Engineer: A lone tyrosine is the only aromatic residue in this site, amid aliphatic, small polar and many acidic side chains. The target is a nucleotide-binding universal stress protein of the UspA family, from Halobacteria, and the design is a 69-residue minibinder.

The target sequence is: MDRPLVVTDPSDRAPELIQEAGELAADADVPLHVLTVVSDEEFQNDAEVIDSIADVEGGSYNTTAEEYAESVANSAITDLLSNLDIETEAIGRAVEGDSERADTILSVAEDNDCDYIFLVGQRRRPTGKAVFGDTAQRVILNSDQYVVTLTE

The starting binder is: SETREEKVEKLVEKLKEFKEELEEARRNGTKVPKEIVEEILEALDALDDSSLKQVIRVRVEMIFKRNQQ

Co-folded model of the target and the binder:
Amino acid sequence: MDRPLVVTDPSDRAPELIQEAGELAADADVPLHVLTVVSDEEFQNDAEVIDSIADVEGGSYNTTAEEYAESVANSAITDLLSNLDIETEAIGRAVEGDSERADTILSVAEDNDCDYIFLVGQRRRPTGKAVFGDTAQRVILNSDQYVVTLTE
Amino acid sequence: SETREEKVEKLVEKLKEFKEELEEARRNGTKVPKEIVEEILEALDALDDSSLKQVIRVRVEMIFKRNQQ
Repeated sequence: MDRPLVVTDPSDRAPELIQEAGELAADADVPLHVLTVVSDEEFQNDAEVIDSIADVEGGSYNTTAEEYAESVANSAITDLLSNLDIETEAIGRAVEGDSERADTILSVAEDNDCDYIFLVGQRRRPTGKAVFGDTAQRVILNSDQYVVTLTE
Repeated sequence: SETREEKVEKLVEKLKEFKEELEEARRNGTKVPKEIVEEILEALDALDDSSLKQVIRVRVEMIFKRNQQ
């Protein structure tokens, strides 16, 4: 493991995945890339809250979807990884829709020469069966990296 | 019961109150009441979106700690 990438996710198991990726990166003495991908719709849904906290800080309402995504990654680093002695890099990306997420994850991994991708891959249906989400399935099928997944 | 839009409105209102309390505390040389932060975190916990929870919790706690010295 030389250049791991972990993808943040709003699911309940994502903090556990991020912490595991951080512990493995610390054991390997390598930096960890932390990626958040947001859609334009997700950003628009969150925009009023984002503007409000920026206003509390005396900031402007000029936050882009990409800047918001990067701030989510930075907050995950602060909240989950600050107890580890590792170097981290927060990466934010914005996409128009969910169909672009997998290609964006793969492009970031390639651009940063990542050898591992950590992502929440499966959802538990009410029937107890796990199914791959569309993004995770496409990353697994199209990646040149090792892919590490957790079931939600 | 509450829609996501109604939950967001409550959170925005609490953040506006936080700003007003910060400004008043600076003018008077006083500290912001912890209850304001607790109300923000409660309104935030009502949302299912963990992305906002990461950002807002970290920023609110950091701002509060700075004003408590």

How do they meet?

Analyst: That tyrosine is the target's Tyr68, and the binder's Leu52 rests against it. Binder helix 1 runs along the target helix bearing Asp46, Val49 and Val56. Binder helix 3 spans that helix and the target's stretch from Tyr68 to Asp79. These structures and all changes in binding come from computational prediction, with nothing measured in the lab. Each step edits the parent, meaning the best binder so far.

Engineer: Is predicted binding gained or reduced with Val60 to Pro?

Analyst: Greatly reduced. Val60, in helix 3, only grazes the target's Ile53, yet the variant has no reliable bound arrangement. Proline lacks the backbone hydrogen that a helix needs, so it probably distorts the helix carrying much of the interface. The parent stays.

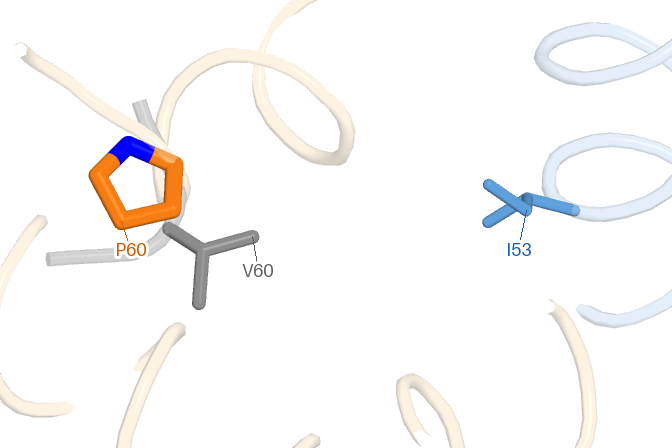
Binder Val60 to Pro near target Ile53, with the old side chain gray, the new one orange and the target blue. Each close-up shows one of several predicted models, with close polar atoms joined by dashes; the discussion ignores those that don't recur across predictions.

Engineer: Is the binder improved by Leu15 to Ile, Glu38 to Asp and Gln54 to Leu together?

Analyst: It appears so in the prediction, and this becomes the parent. In helix 1, Ile15 keeps contact with target Ser52 and adds Ile53. Position 38, in helix 2, has no lasting contact either way. In helix 3, Leu54 still meets target Ala76 and trades a hydrogen bond to Asp79 for packing against it. Binder Arg59 loses its salt bridge to target Glu57. Added nonpolar contact may outweigh the polar losses, but no single edit can take the credit.

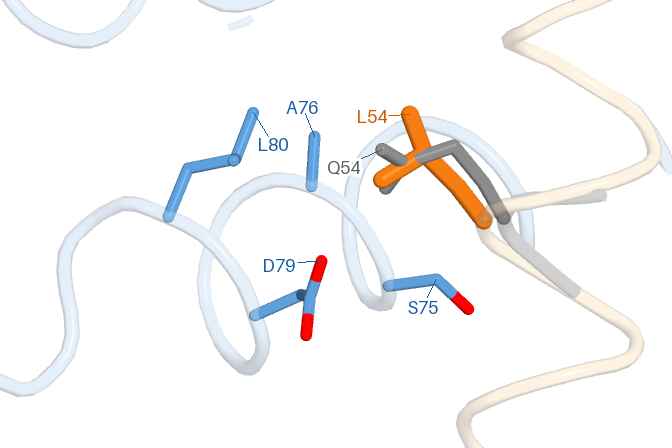
Binder Gln54 to Leu beside target Ser75, Ala76, Asp79 and Leu80.

Engineer: Evaluate the effect of Glu9 to Lys, Ile56 to Val and Ile63 to Ala on predicted affinity.

Analyst: Computed affinity decreases, so none is kept. Position 9, in helix 1, makes no steady contact before or after. In helix 3, Ile56 sits against target Val49 and Ile53, which valine hardly reaches. Ile63 meets target Val56 and Glu57, whereas alanine only brushes Val56. The shorter side chains plausibly loosen the fit, though their effects cannot be separated.

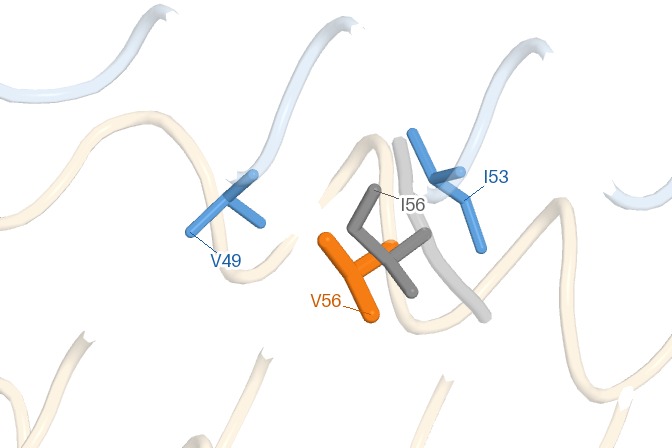
Binder Ile56 to Val with target Val49 and Ile53.

Engineer: Is modelled binding lost with Ile56 to Arg?

Analyst: Yes, it is predicted to decline sharply. The isoleucine's packing on target Val49 and Ile53 gives way to a complex that cannot be placed with confidence. The site is acidic overall, but this patch is nonpolar and probably cannot accommodate a long, charged side chain. Ile56 stays.

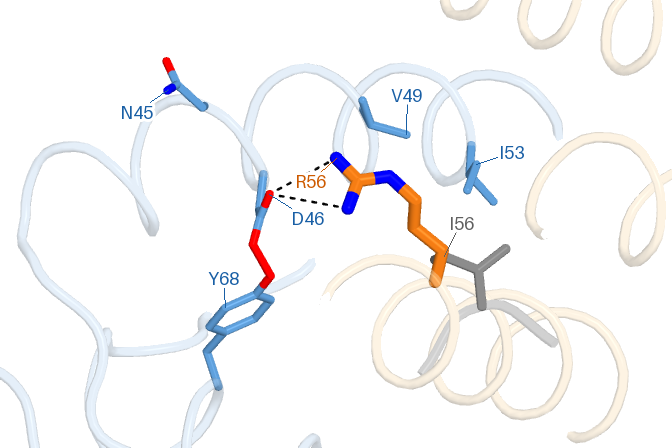
Binder Ile56 to Arg with target Asn45, Asp46, Val49, Ile53 and Tyr68.

Engineer: Is predicted binding impaired by Arg4 to Gln?

Analyst: Yes, the predicted impairment is severe. Arg4, early in helix 1, forms a salt bridge with target Asp46, and with glutamine no dependable pose emerges. A neutral amide cannot replace that charge pair, which may anchor this end of the helix. The edit is dropped.

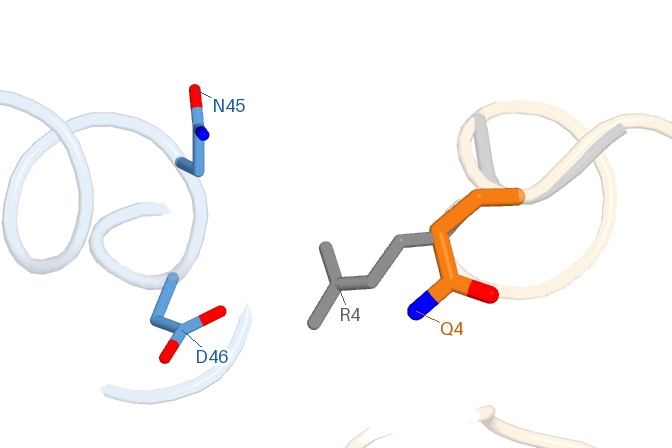
Binder Arg4 to Gln near target Asn45 and Asp46, with the variant laid onto the parent's pose.

Engineer: Is the Leu52 to Tyr variant an improvement over the parent?

Analyst: No, it is a large predicted setback, and leucine stays. Leu52, in helix 3, lies against target Asp46 and Val49 in the parent, while the variant's placement is uncertain. A rigid ring with a hydroxyl is likely too bulky for that space.

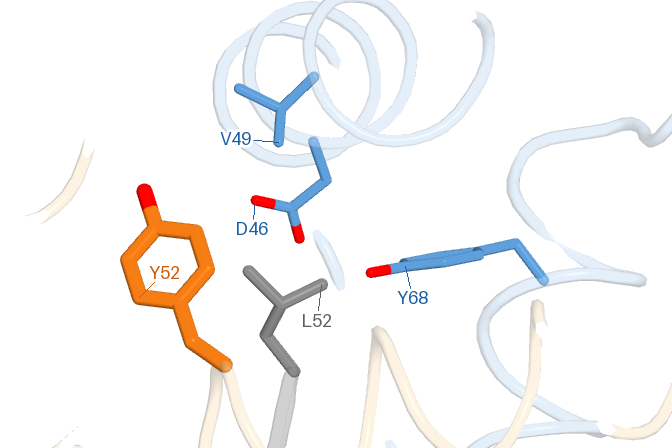
Binder Leu52 to Tyr among target Asp46, Val49 and Tyr68.

Engineer: Is computed binding gained or reduced with Lys53 to Gln?

Analyst: Gained, by a large predicted margin, and this is the new parent. The edit removes a positive charge from helix 3, but neither side chain holds a steady contact with the target, so the contacts do not explain the result.

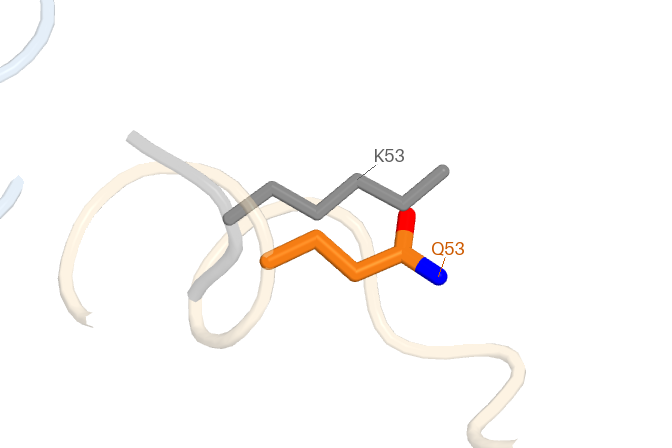
Binder Lys53 to Gln, with no target residue close enough to be drawn.

Engineer: Is the binder improved by Ile56 to Met, Val58 to Ala and Val60 to Ile?

Analyst: It appears not; predicted binding worsens and the parent stands. All lie in helix 3. Met56 still meets target Val49 and Ile53, and Ile60, like valine, only skims Ile53. Val58 rests on target Ser75, Thr78 and Asp79, while alanine scarcely reaches Ser75. Binder Arg57 also loses its salt bridge to target Asp79, although binder Val55 and Ile63 pick up target Tyr68 and Ile53, respectively. The losses around Asp79 are a possible cause, but no edit is isolated.

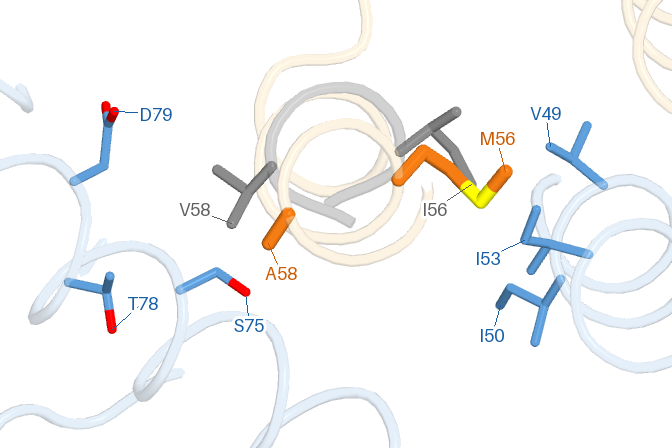
Binder Ile56 to Met and Val58 to Ala with target Val49, Ile50, Ile53, Ser75, Thr78 and Asp79.

Engineer: What does Ile63 to Tyr do to expected affinity?

Analyst: Expected affinity decreases steeply, so Ile63 stays. In this parent, that helix 3 residue touches target Glu57. Tyrosine also reaches target Ile53 and Val56, but binder Phe18 loses its contact with Val56. The new ring may crowd helix 1 off a surface that it already covers.

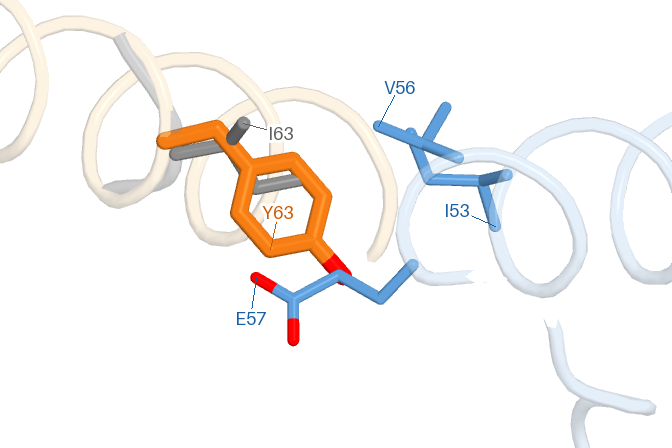
Binder Ile63 to Tyr beside target Ile53, Val56 and Glu57.

Engineer: Is predicted binding lost with Lys19 to Arg?

Analyst: Yes, it falls heavily in the model. Lys19, in helix 1, lies along target Asp55 and Val56 and forms a salt bridge with Asp55. Arginine keeps only the bridge, and the binder shifts. Its Arg4 loses a hydrogen bond to the target's Asn45 backbone, while its Val12 and Ser50 stop packing against target Ser52 and Pro10, respectively. Lysine's shape seems to matter along with its charge, and it is retained.

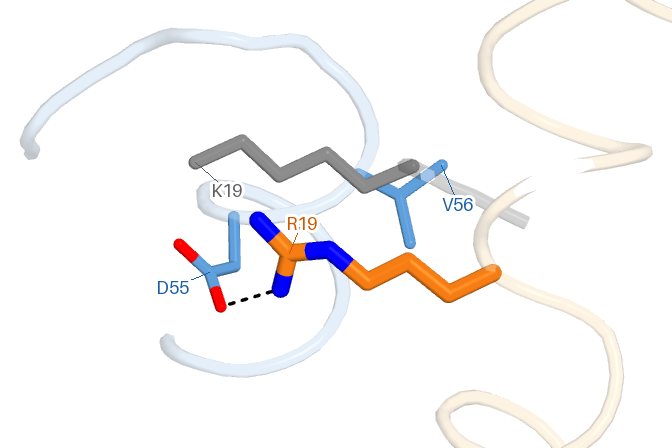
Binder Lys19 to Arg with target Asp55 and Val56.

Engineer: Is modelled binding impaired by Leu54 to Val?

Analyst: Yes, it is predicted to weaken, so leucine stays. From helix 3, Leu54 covers target Ser75, Ala76 and Asp79, whereas valine meets only Ser75. Both are nonpolar, which suggests that reach matters here. Valine's lower preference for helices could also contribute.

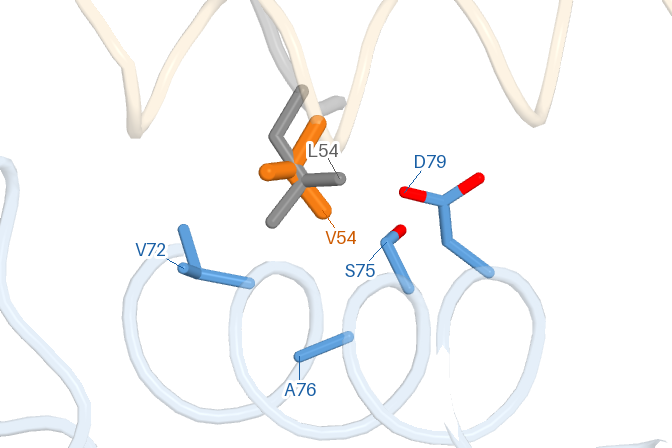
Binder Leu54 to Val near target Val72, Ser75, Ala76 and Asp79.

Engineer: Does the Val55 to Ile variant improve on the parent?

Analyst: No, its predicted binding is far poorer, and it is set aside. Val55, in helix 3, sits between target Ile50 and Val72. Isoleucine contacts target Tyr68 and Ser71 instead. The original niche is apparently too tight for even one more carbon.

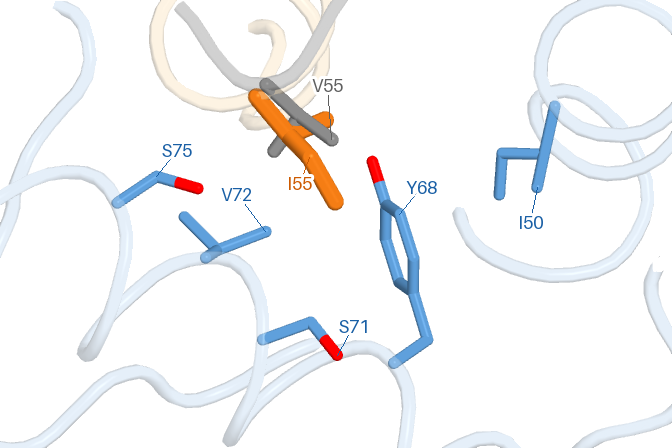
Binder Val55 to Ile among target Ile50, Tyr68, Ser71, Val72 and Ser75.

Engineer: Is predicted binding gained or reduced with Arg4 to Ile?

Analyst: Much reduced in the model. Here Arg4 lies against target Asn45, hydrogen-bonds to its backbone and pairs with Asp46. Isoleucine, like glutamine earlier, leaves no convincing bound pose. Since both polar and nonpolar replacements fare badly, the position probably needs a long, positive side chain. Arg4 stays.

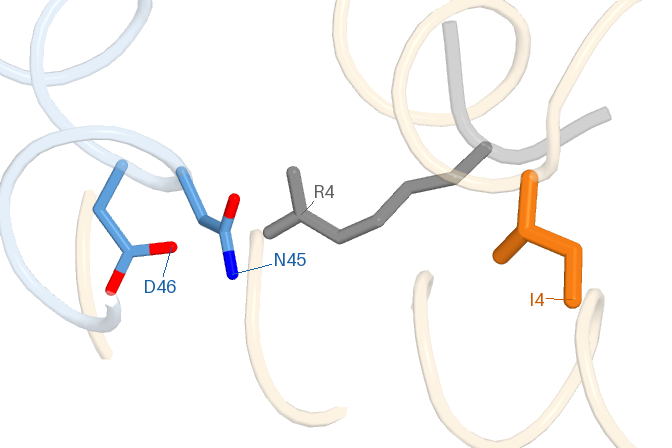
Binder Arg4 to Ile near target Asn45 and Asp46, with the variant overlaid on the parent's pose.

Engineer: Is the binder improved by Arg4 to Lys, Val55 to Ala and Val58 to Asn?

Analyst: It appears not; computed binding worsens greatly, and none is kept. Lys4 preserves the bridge to target Asp46 but lets go of Asn45. Ala55 touches target Tyr68 in place of Ile50 and Val72. Asn58 exchanges valine's packing for a hydrogen bond to target Asp79. Binder Leu54 gains contact with target Val72 and a backbone hydrogen bond to Ser75, but binder Val12 leaves target Ser52, and binder Arg57 loses its bridge to Asp79. Lost packing may dominate, though the blame cannot be divided.

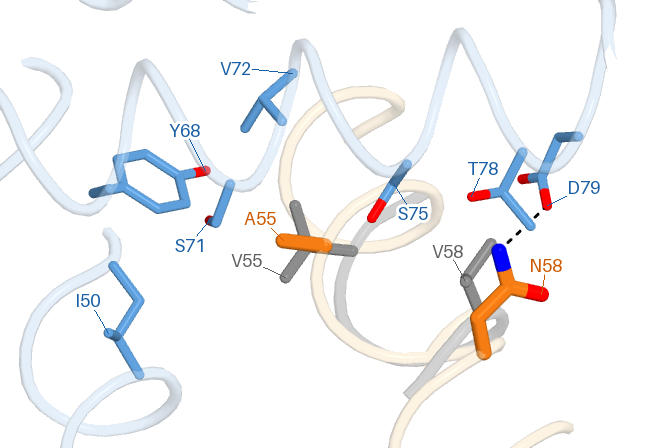
Binder Val55 to Ala and Val58 to Asn with target residues including Ile50, Tyr68, Val72 and Asp79.

Engineer: Evaluate the effect of Arg57 to Tyr on computed affinity.

Analyst: Predicted affinity decreases markedly, so arginine remains. Arg57, in helix 3, pairs with target Asp79, while tyrosine finds no stable partner. Binder Ser51 and Leu54 also lose target Val72 and Asp79, respectively, although binder Val55 gains target Tyr68. The salt bridge likely helps seat this edge of the helix.

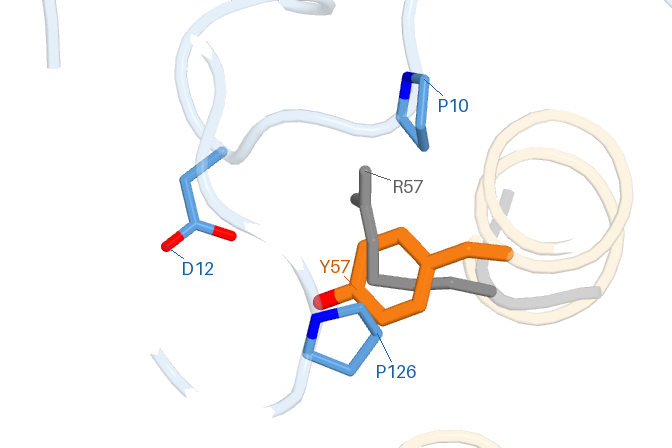
Binder Arg57 to Tyr with target Pro10, Asp12 and Pro126, the parent binder laid onto the new pose.

Engineer: Is predicted binding lost with Leu11 to Trp?

Analyst: Yes, the modelled decline is large, and the edit is dropped. Leu11, in helix 1, rests on target Val49. Tryptophan keeps that contact and adds a hydrogen bond to target Ser52. However, binder Val12 comes off target Glu48 and Ser52, and binder Lys19 stops packing against target Asp55. The large ring may prop the helix away from the target.

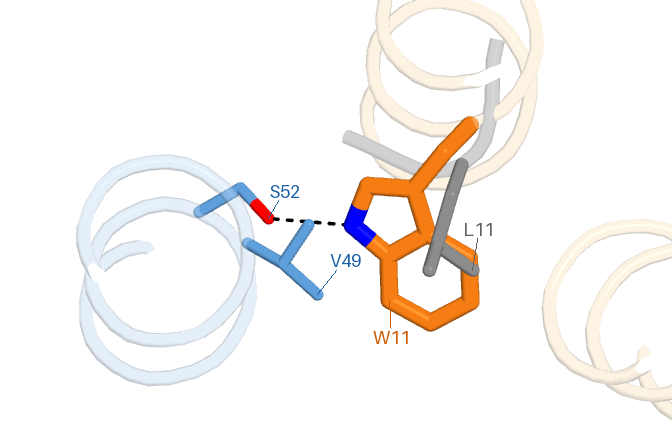
Binder Leu11 to Trp beside target Val49 and Ser52.

Engineer: Is computed binding impaired by Arg59 to Glu?

Analyst: Yes, strongly, according to the prediction, so Arg59 stays. From helix 3 it leans on target Ile53, which glutamate hardly touches. Binder Ser50 gains a hydrogen bond to the target backbone and binder Leu54 reaches target Leu80, but binder Val12 loses target Ser52, and binder Glu61 ends up near the like-charged target Asp79. Another acid facing this acidic surface probably brings repulsion.

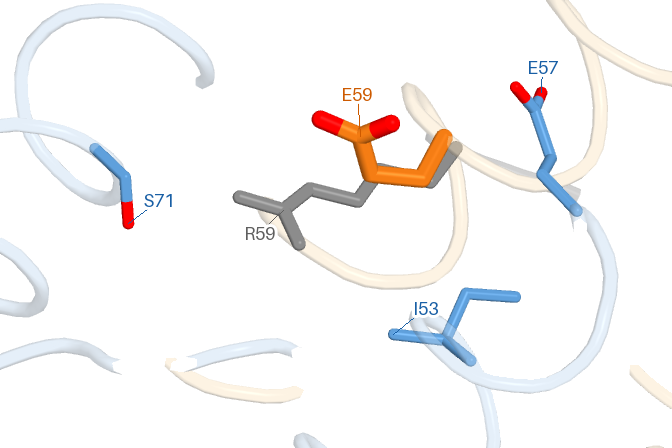
Binder Arg59 to Glu with target Ile53, Glu57 and Ser71.

Engineer: Is the Ser50 to Lys variant an improvement over the parent?

Analyst: Yes, a predicted improvement, and it becomes the parent. Ser50, at the start of helix 3, touches Pro10 in a target loop and hydrogen-bonds to its backbone. Lysine gives up that bond, keeps the packing and forms a salt bridge with target Asp12. Its length and charge seem to suit an acid beyond serine's reach.

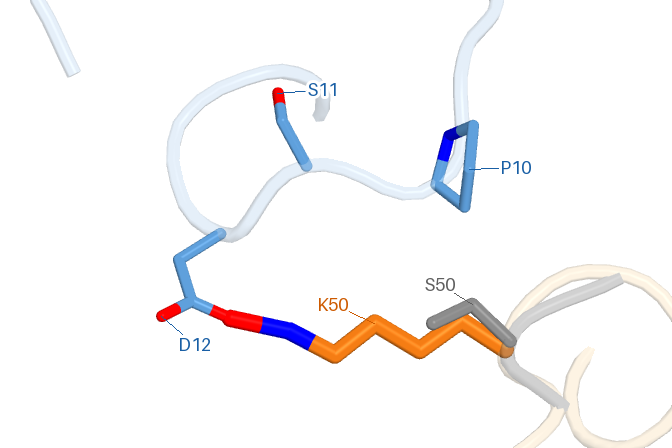
Binder Ser50 to Lys beside target Pro10, Ser11 and Asp12.

Engineer: Is modelled binding gained or reduced with Leu22 to Trp, Leu54 to Lys and Arg59 to His?

Analyst: Sharply reduced in the prediction, so the parent stands. There, Leu22 in helix 1 just brushes target Val56, Leu54 covers target Ser75, Ala76 and Asp79, and Arg59 meets target Ile53 and again pairs with Glu57. The variant has no trustworthy pose. Added bulk, lost nonpolar packing or the loss of arginine's charge could each be responsible.

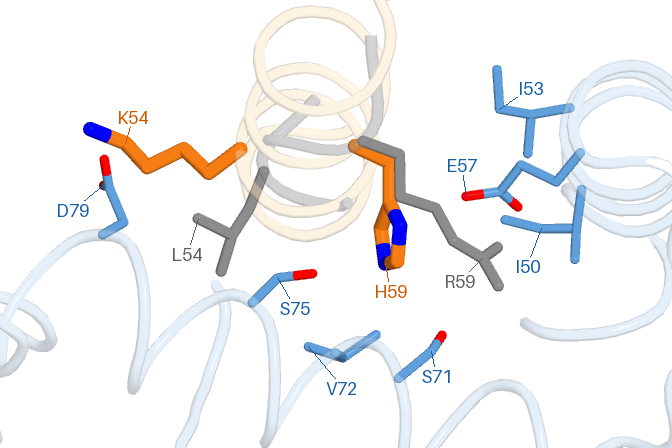
Binder Arg59 to His and Leu54 to Lys with target residues including Ile53, Glu57, Ser75 and Asp79, the variant laid onto the parent's pose.

Engineer: Which design is best overall?

Analyst: The one carrying Leu15 to Ile, Glu38 to Asp, Gln54 to Leu, Lys53 to Gln and Ser50 to Lys. It is predicted to bind far better than the start, with a confidently modelled interface.

Its sequence is: SETREEKVEKLVEKIKEFKEELEEARRNGTKVPKEIVDEILEALDALDDKSLQLVIRVRVEMIFKRNQQ

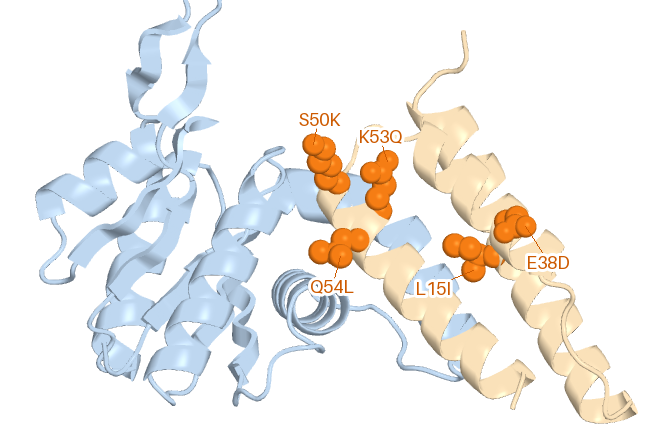
The whole final complex, with the target pale blue, the binder pale orange and side chains that differ from the start as orange spheres.

Engineer: What does this target want from a binder?

Analyst: The predictions favor a closely fitted aliphatic core on helix 3. Binder Leu52, Val55 and Ile56 cover target Val49, Ile50, Ile53 and Val72, while binder Leu54 and Val58 lie along the target from Ser75 to Asp79. Size matters in both directions, with leucine preferred over valine at 54 and valine over isoleucine at 55. On helix 1, binder Leu11, Val12, Ile15 and Phe18 extend the packing from target Glu48 to Val56.

Around that core, they favor positive side chains matched to the target's acids: binder Arg4 with Asp46, Lys19 with Asp55, Lys50 with Asp12, Arg57 with Asp79 and Arg59 with Glu57. Charge alone is a poor guide, since lysine beats arginine at binder position 19, and glutamine beats lysine at 53, where there is no steady partner.

They disfavor larger aromatics at binder positions 11, 52 and 63, arginine at 56, an acid at 59, removal of the charge at 4 or 57, and proline at 60. Extra contacts at an edited position can come at the expense of its neighbors, so each edit is best judged across the whole modelled interface.